# Designing a minibinder against a bacterial molybdenum cofactor guanylyltransferase

The binder covers a patch of helices and adjoining loops on a probable bacterial molybdenum cofactor guanylyltransferase. This surface mixes hydrophobic side chains, polar groups and exposed backbone. The binder, 63 residues long, meets it with two helices and the loop between them.

Target sequence: MKFSAVILAGGKSSRMGCDKALLQLDGLSLLARQIGLVLSIGASEVFISGRKDADYSAFGCRVLQDRFDDAGPLAGIERALDAASLPLLLVLAVDLPQMSAEFLGRLAANCTATTGAIPRISGQVEPLGAFYPTKMKLELLRAGSETGVPGARDFAARCVTGKLAVYVDCGTRDAKYFRNWNSPADIDSACRT

Starting binder: MRKTLEQKIADLRAFIEAVRNGVDPGTEMLSEEQRREAAESKRKFLENLEGNLRKLEEALARQ

All structures and outcomes here come from computation, and none has been measured. Each step mutates the working design, the best binder so far, and is compared with it. Target residues are always labelled as such, and all others belong to the binder.

Step 1. A38G removes a methyl group from helix 2, where alanine only grazes target L39, S40, I41 and G42. The modelled interaction gets stronger, and G38 is kept. Glycine grazes the same stretch, but contacts shift elsewhere: P25 gains a backbone hydrogen bond with target A101 and L30 packs against that residue, D24 moves from target A101 to S40, and V19 leaves target L39. Glycine usually costs helix stability, but here it may let the binder settle closer.

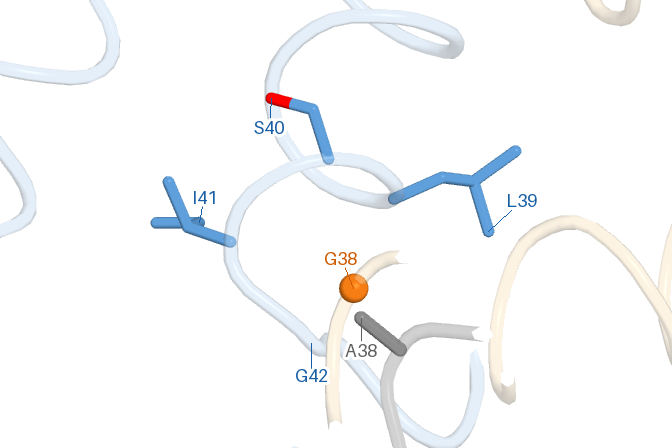
A38G beside target L39, S40, I41 and G42, with the old side chain in gray, the new one in orange and target residues in blue. Here and below, any dashes link polar atoms that lie close in one sampled model; some don't hold up in repeat predictions, and the text doesn't count them.

Step 2. N48H replaces a helix 2 asparagine that lightly brushes target G60. The variant scores about level with the working design and is set aside. Histidine packs against target G60 and hydrogen-bonds to its backbone, but F45 loses its own contact there, so gain and loss may cancel.

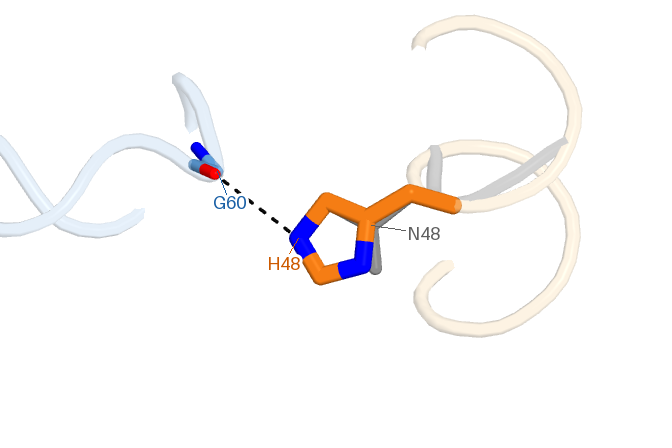
N48H next to target G60.

Step 3. L30S+E37D changes a loop leucine that rests on target I41 and A101, and a helix 2 glutamate that hydrogen-bonds to the backbone of target M1. The pair ranks far worse and is dropped. S30 only skims target G105, D37 makes no hydrogen bond to target M1, and the P25 backbone bond disappears. Serine offers little hydrophobic surface and aspartate has less reach, so either could be responsible.

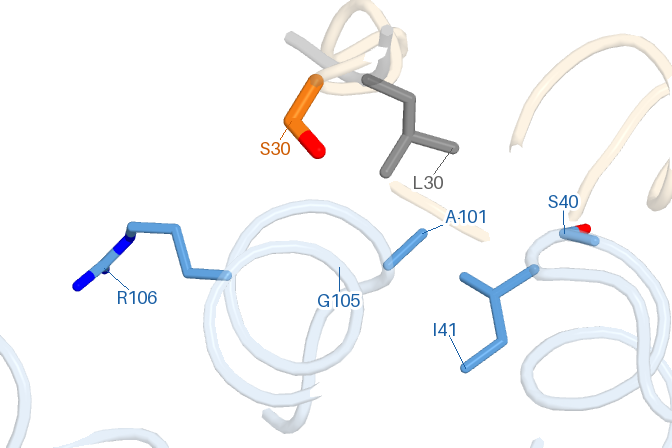
L30S with target S40, I41, A101, G105 and R106.

Step 4. A14E+F45H alters a helix 1 alanine with no lasting target contact and a helix 2 phenylalanine lying against target I35, L39, G60 and C61. By the model, this binder is more likely to bind, and both mutations carry forward. H45 still packs against target L39 and G60 and adds a hydrogen bond to the backbone of target F59, whose side chain now meets L49. E14 merely brushes target Q24 and G27. A ring that can also hydrogen-bond plausibly suits this site, though neither mutation is tested alone.

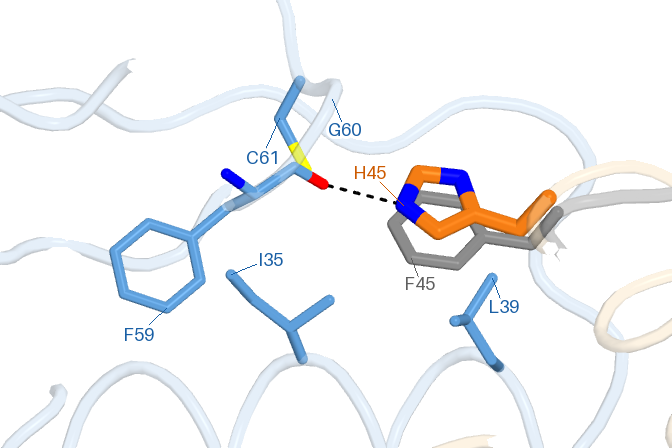
F45H among target I35, L39, F59, G60 and C61.

Step 5. M29E puts a negative charge in the loop, where methionine leans on target E102. The ranking hardly moves, and M29 stays. Glutamate keeps the contact, and P25 picks up target S100. Like charges might be expected to repel, but perhaps water screens them here.

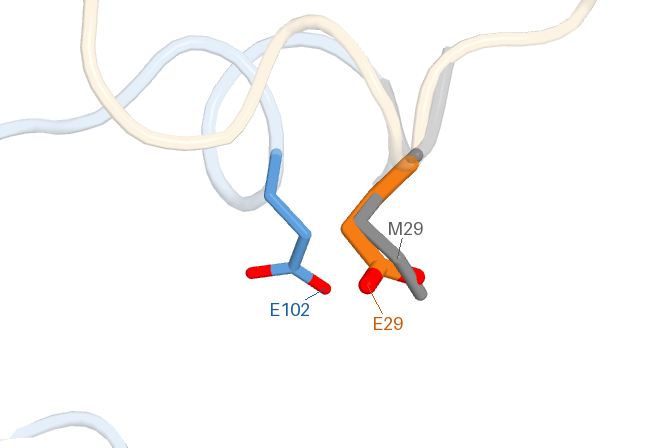
M29E beside target E102.

Step 6. H45N replaces the histidine that packs against target L39 and G60 and bonds to the backbone of target F59. The modelled interaction becomes much weaker, so H45 remains. Asparagine holds only the contact with target L39. Since phenylalanine and histidine both serve better, the site probably needs the size and reach of a ring, and polarity alone is not enough.

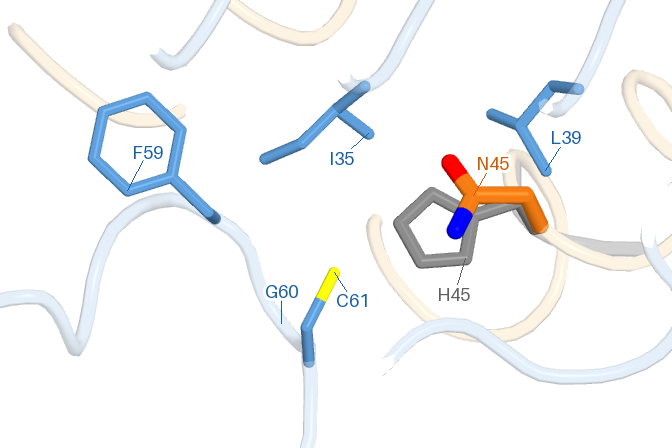
H45N with target I35, L39, F59, G60 and C61.

Step 7. D11S+L30S+L49I changes an aspartate grazing target A58, the leucine on target I41 and A101, and a leucine against target F59. The variant scores far below the working design and is discarded. The model cannot place it reliably, so there are no new contacts to interpret. L30S is shared with step 3, which casts suspicion on it without isolating it.

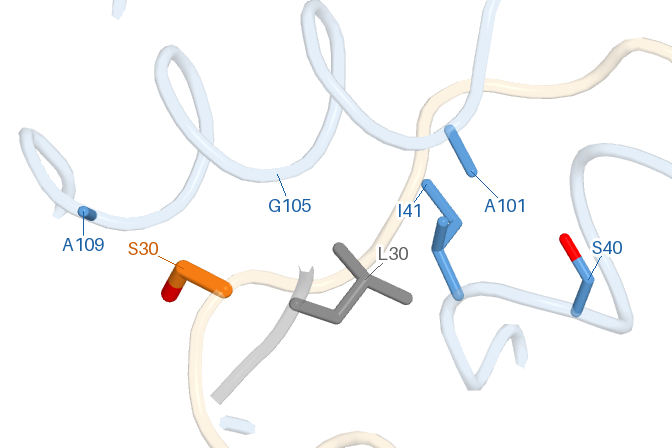
L30S, overlaid on the working design's pose, with target S40, I41, A101, G105 and A109.

Step 8. K3Y+Q34N+E37H swaps a lysine just touching target D55, along with two helix 2 residues that hydrogen-bond to target backbone, Q34 at G105 and E37 at M1. This combination ranks much worse and is not kept. Y3 finds no stable partner, N34 only brushes target S40, and H37 only brushes target G42. Both hydrogen bonds are gone, possibly because the replacements cannot reach as far.

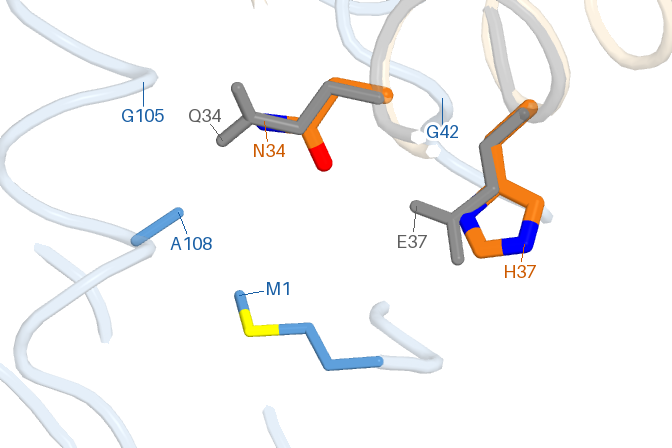
E37H and Q34N near target M1, G42, G105 and A108.

Step 9. E37Y+K42E replaces the glutamate bonded to target M1 and reverses the charge of a helix 2 lysine lying on target L39 and S40. The model finds binding far less likely, and the working design stands. Y37 packs against target G42 and hydrogen-bonds to target S44, while E42 keeps the lysine's contacts. However, D24 loses target S40 and L30 loses target I41. The new contacts may come at the price of unseating the loop.

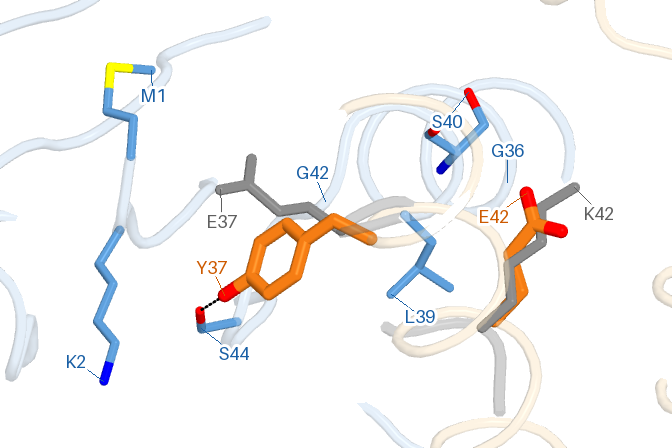
K42E and E37Y with target M1, K2, G36, L39, S40, G42 and S44.

Step 10. Q34M+S41A removes two polar groups from helix 2. Q34 bonds to the backbone of target G105, while S41 packs against target L39 and G42 and bonds to the backbone of target G42 and A43. The result scores about the same and is not adopted. M34 packs against target I41 and A108, and A41 keeps the serine's packing, though D24 leaves target L37. Added hydrophobic contact may offset the lost hydrogen bonds.

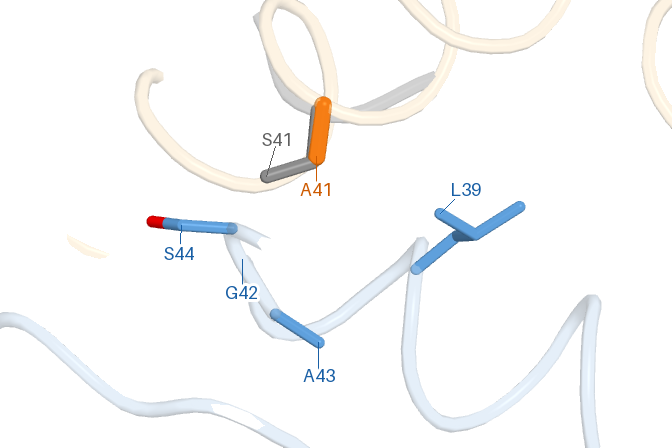
S41A beside target L39, G42, A43 and S44.

Step 11. L12V+D24P+N48H changes a helix 1 leucine grazing target A58, a loop aspartate against target L37 and S40, and the asparagine that by now bonds to the backbone of target G60. The trio ranks better and becomes the working design. V12 packs against target A58, P24 keeps the aspartate's contacts, and H48 adds packing to the bond with target G60. Proline may stiffen the loop and spare a charge beside a leucine, but the credit cannot be divided. N48H alone was neutral on an earlier design.

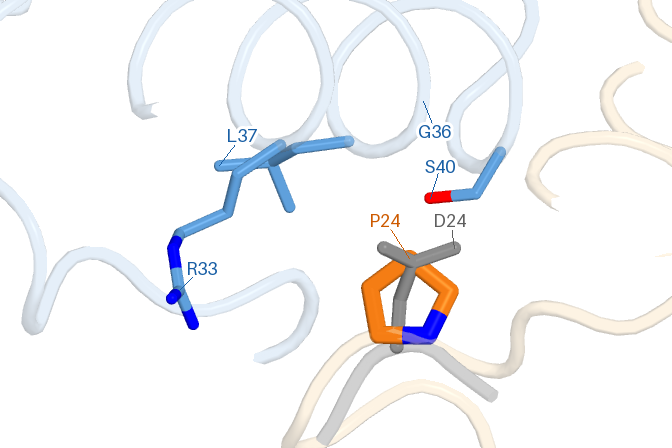
D24P with target R33, G36, L37 and S40.

Step 12. M29D places a shorter acid where methionine touches target E102. The modelled interaction is essentially unchanged, and methionine is retained. Aspartate preserves the contact, and E14 gains a hydrogen bond to target Q24. Together with step 5, this suggests a tolerant position.

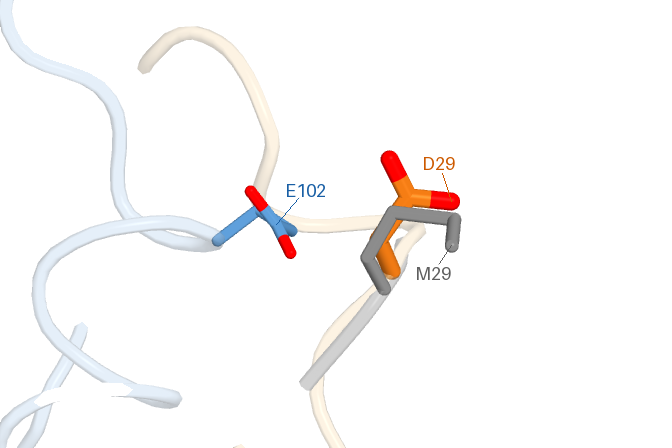
M29D next to target E102.

Step 13. K3R+G26P+E37T alters a lysine now in a salt bridge with target D55, a loop glycine skimming target A101 and E102, and the glutamate bonded to target M1. The variant scores below the working design and is left behind. R3 keeps the salt bridge, but P26 has no lasting contact and T37 only grazes target I41 and G42. The loop gains contacts with target L28 and R33 while losing target S40 and the P25 backbone bond. A distorted loop or the missing bond to target M1 could explain the decline.

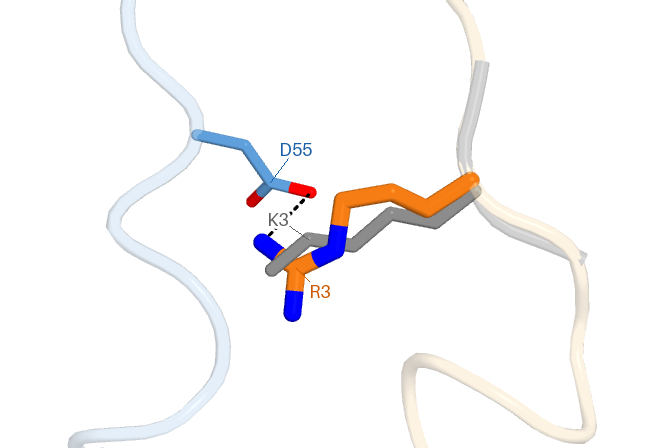
K3R with target D55.

Step 14. V12L+G38A restores two starting residues, where valine packs against target A58 and glycine grazes target L39 through G42. The modelled interaction gets weaker, so V12 and G38 stay. L12 makes only faint contact with target A58. A38 packs against target S40 and I41, yet S41 loses target L39 and H48 loses its hydrogen bond. In line with step 1, the methyl group may prop helix 2 away, although V12L could also contribute.

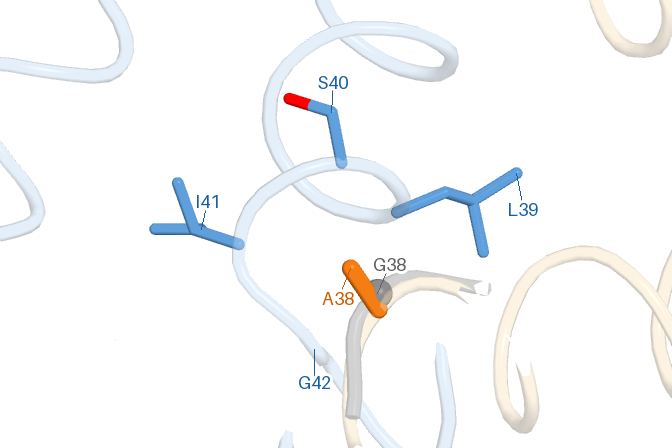
G38A against target L39, S40, I41 and G42.

Step 15. L30G+E37Y+G38N changes the leucine on target I41 and A101, the glutamate bonded to target M1, and the glycine facing target L39 through G42. The variant ranks far worse and is rejected. No dependable binding pose emerges. Lost hydrophobic packing, a lost hydrogen bond and crowding at position 38 are all plausible causes.

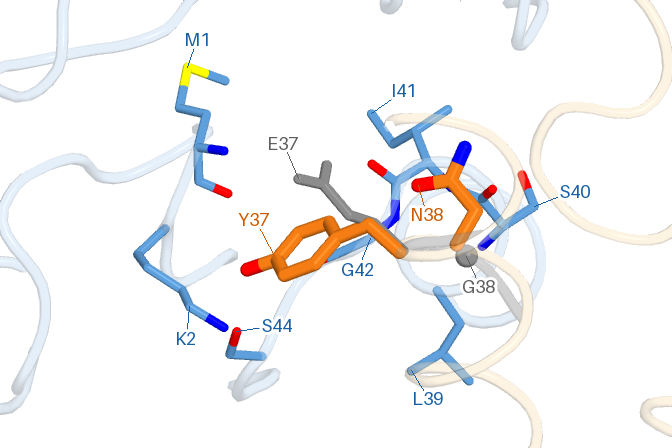
E37Y and G38N, overlaid on the working design's pose, with target M1, K2, L39, S40, I41, G42 and S44.

The best design overall comes from step 11 and carries L12V+A14E+D24P+A38G+F45H+N48H. It ranks far better than the start, and its interface is predicted with confidence.

Final binder: MRKTLEQKIADVREFIEAVRNGVPPGTEMLSEEQRREGAESKRKHLEHLEGNLRKLEEALARQ

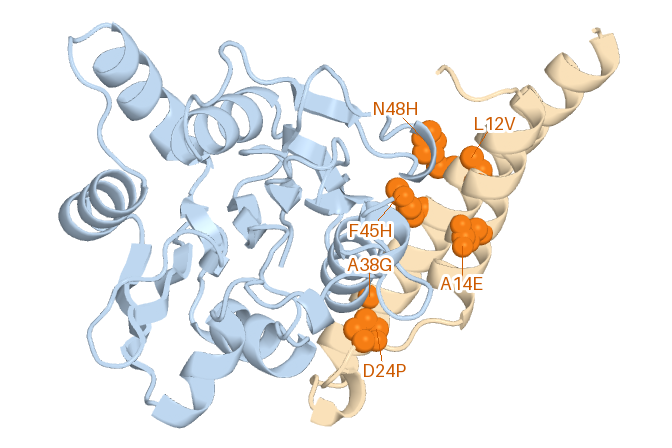
The whole final complex, with the target in pale blue, the binder in pale orange and side chains that differ from the start as orange spheres.

The predictions favor a binder that combines hydrophobic packing with hydrogen bonds to this target's exposed backbone. F15, never varied, covers target A32, I35 and F59, with V12 on target A58 and L49 on target F59. Position 45 appears to need a ring, and histidine there also bonds to the backbone of target F59, while H48 bonds to target G60. Glycine is favored at 38, facing target L39 through G42. The loop does well with P24 on target L37 and S40, P25 bonded to target A101, and leucine at 30 on target I41 and A101. Glutamate at 37 reaches target M1, and a positive charge at 3 pairs with target D55.

Position 29 accepts either acid, and positions 34 and 41 tolerate methionine and alanine together. The predictions argue against asparagine at 45 and added bulk at 38. They also discourage shrinking L30 or replacing E37, since every such variant ranks worse, although always in the company of other mutations.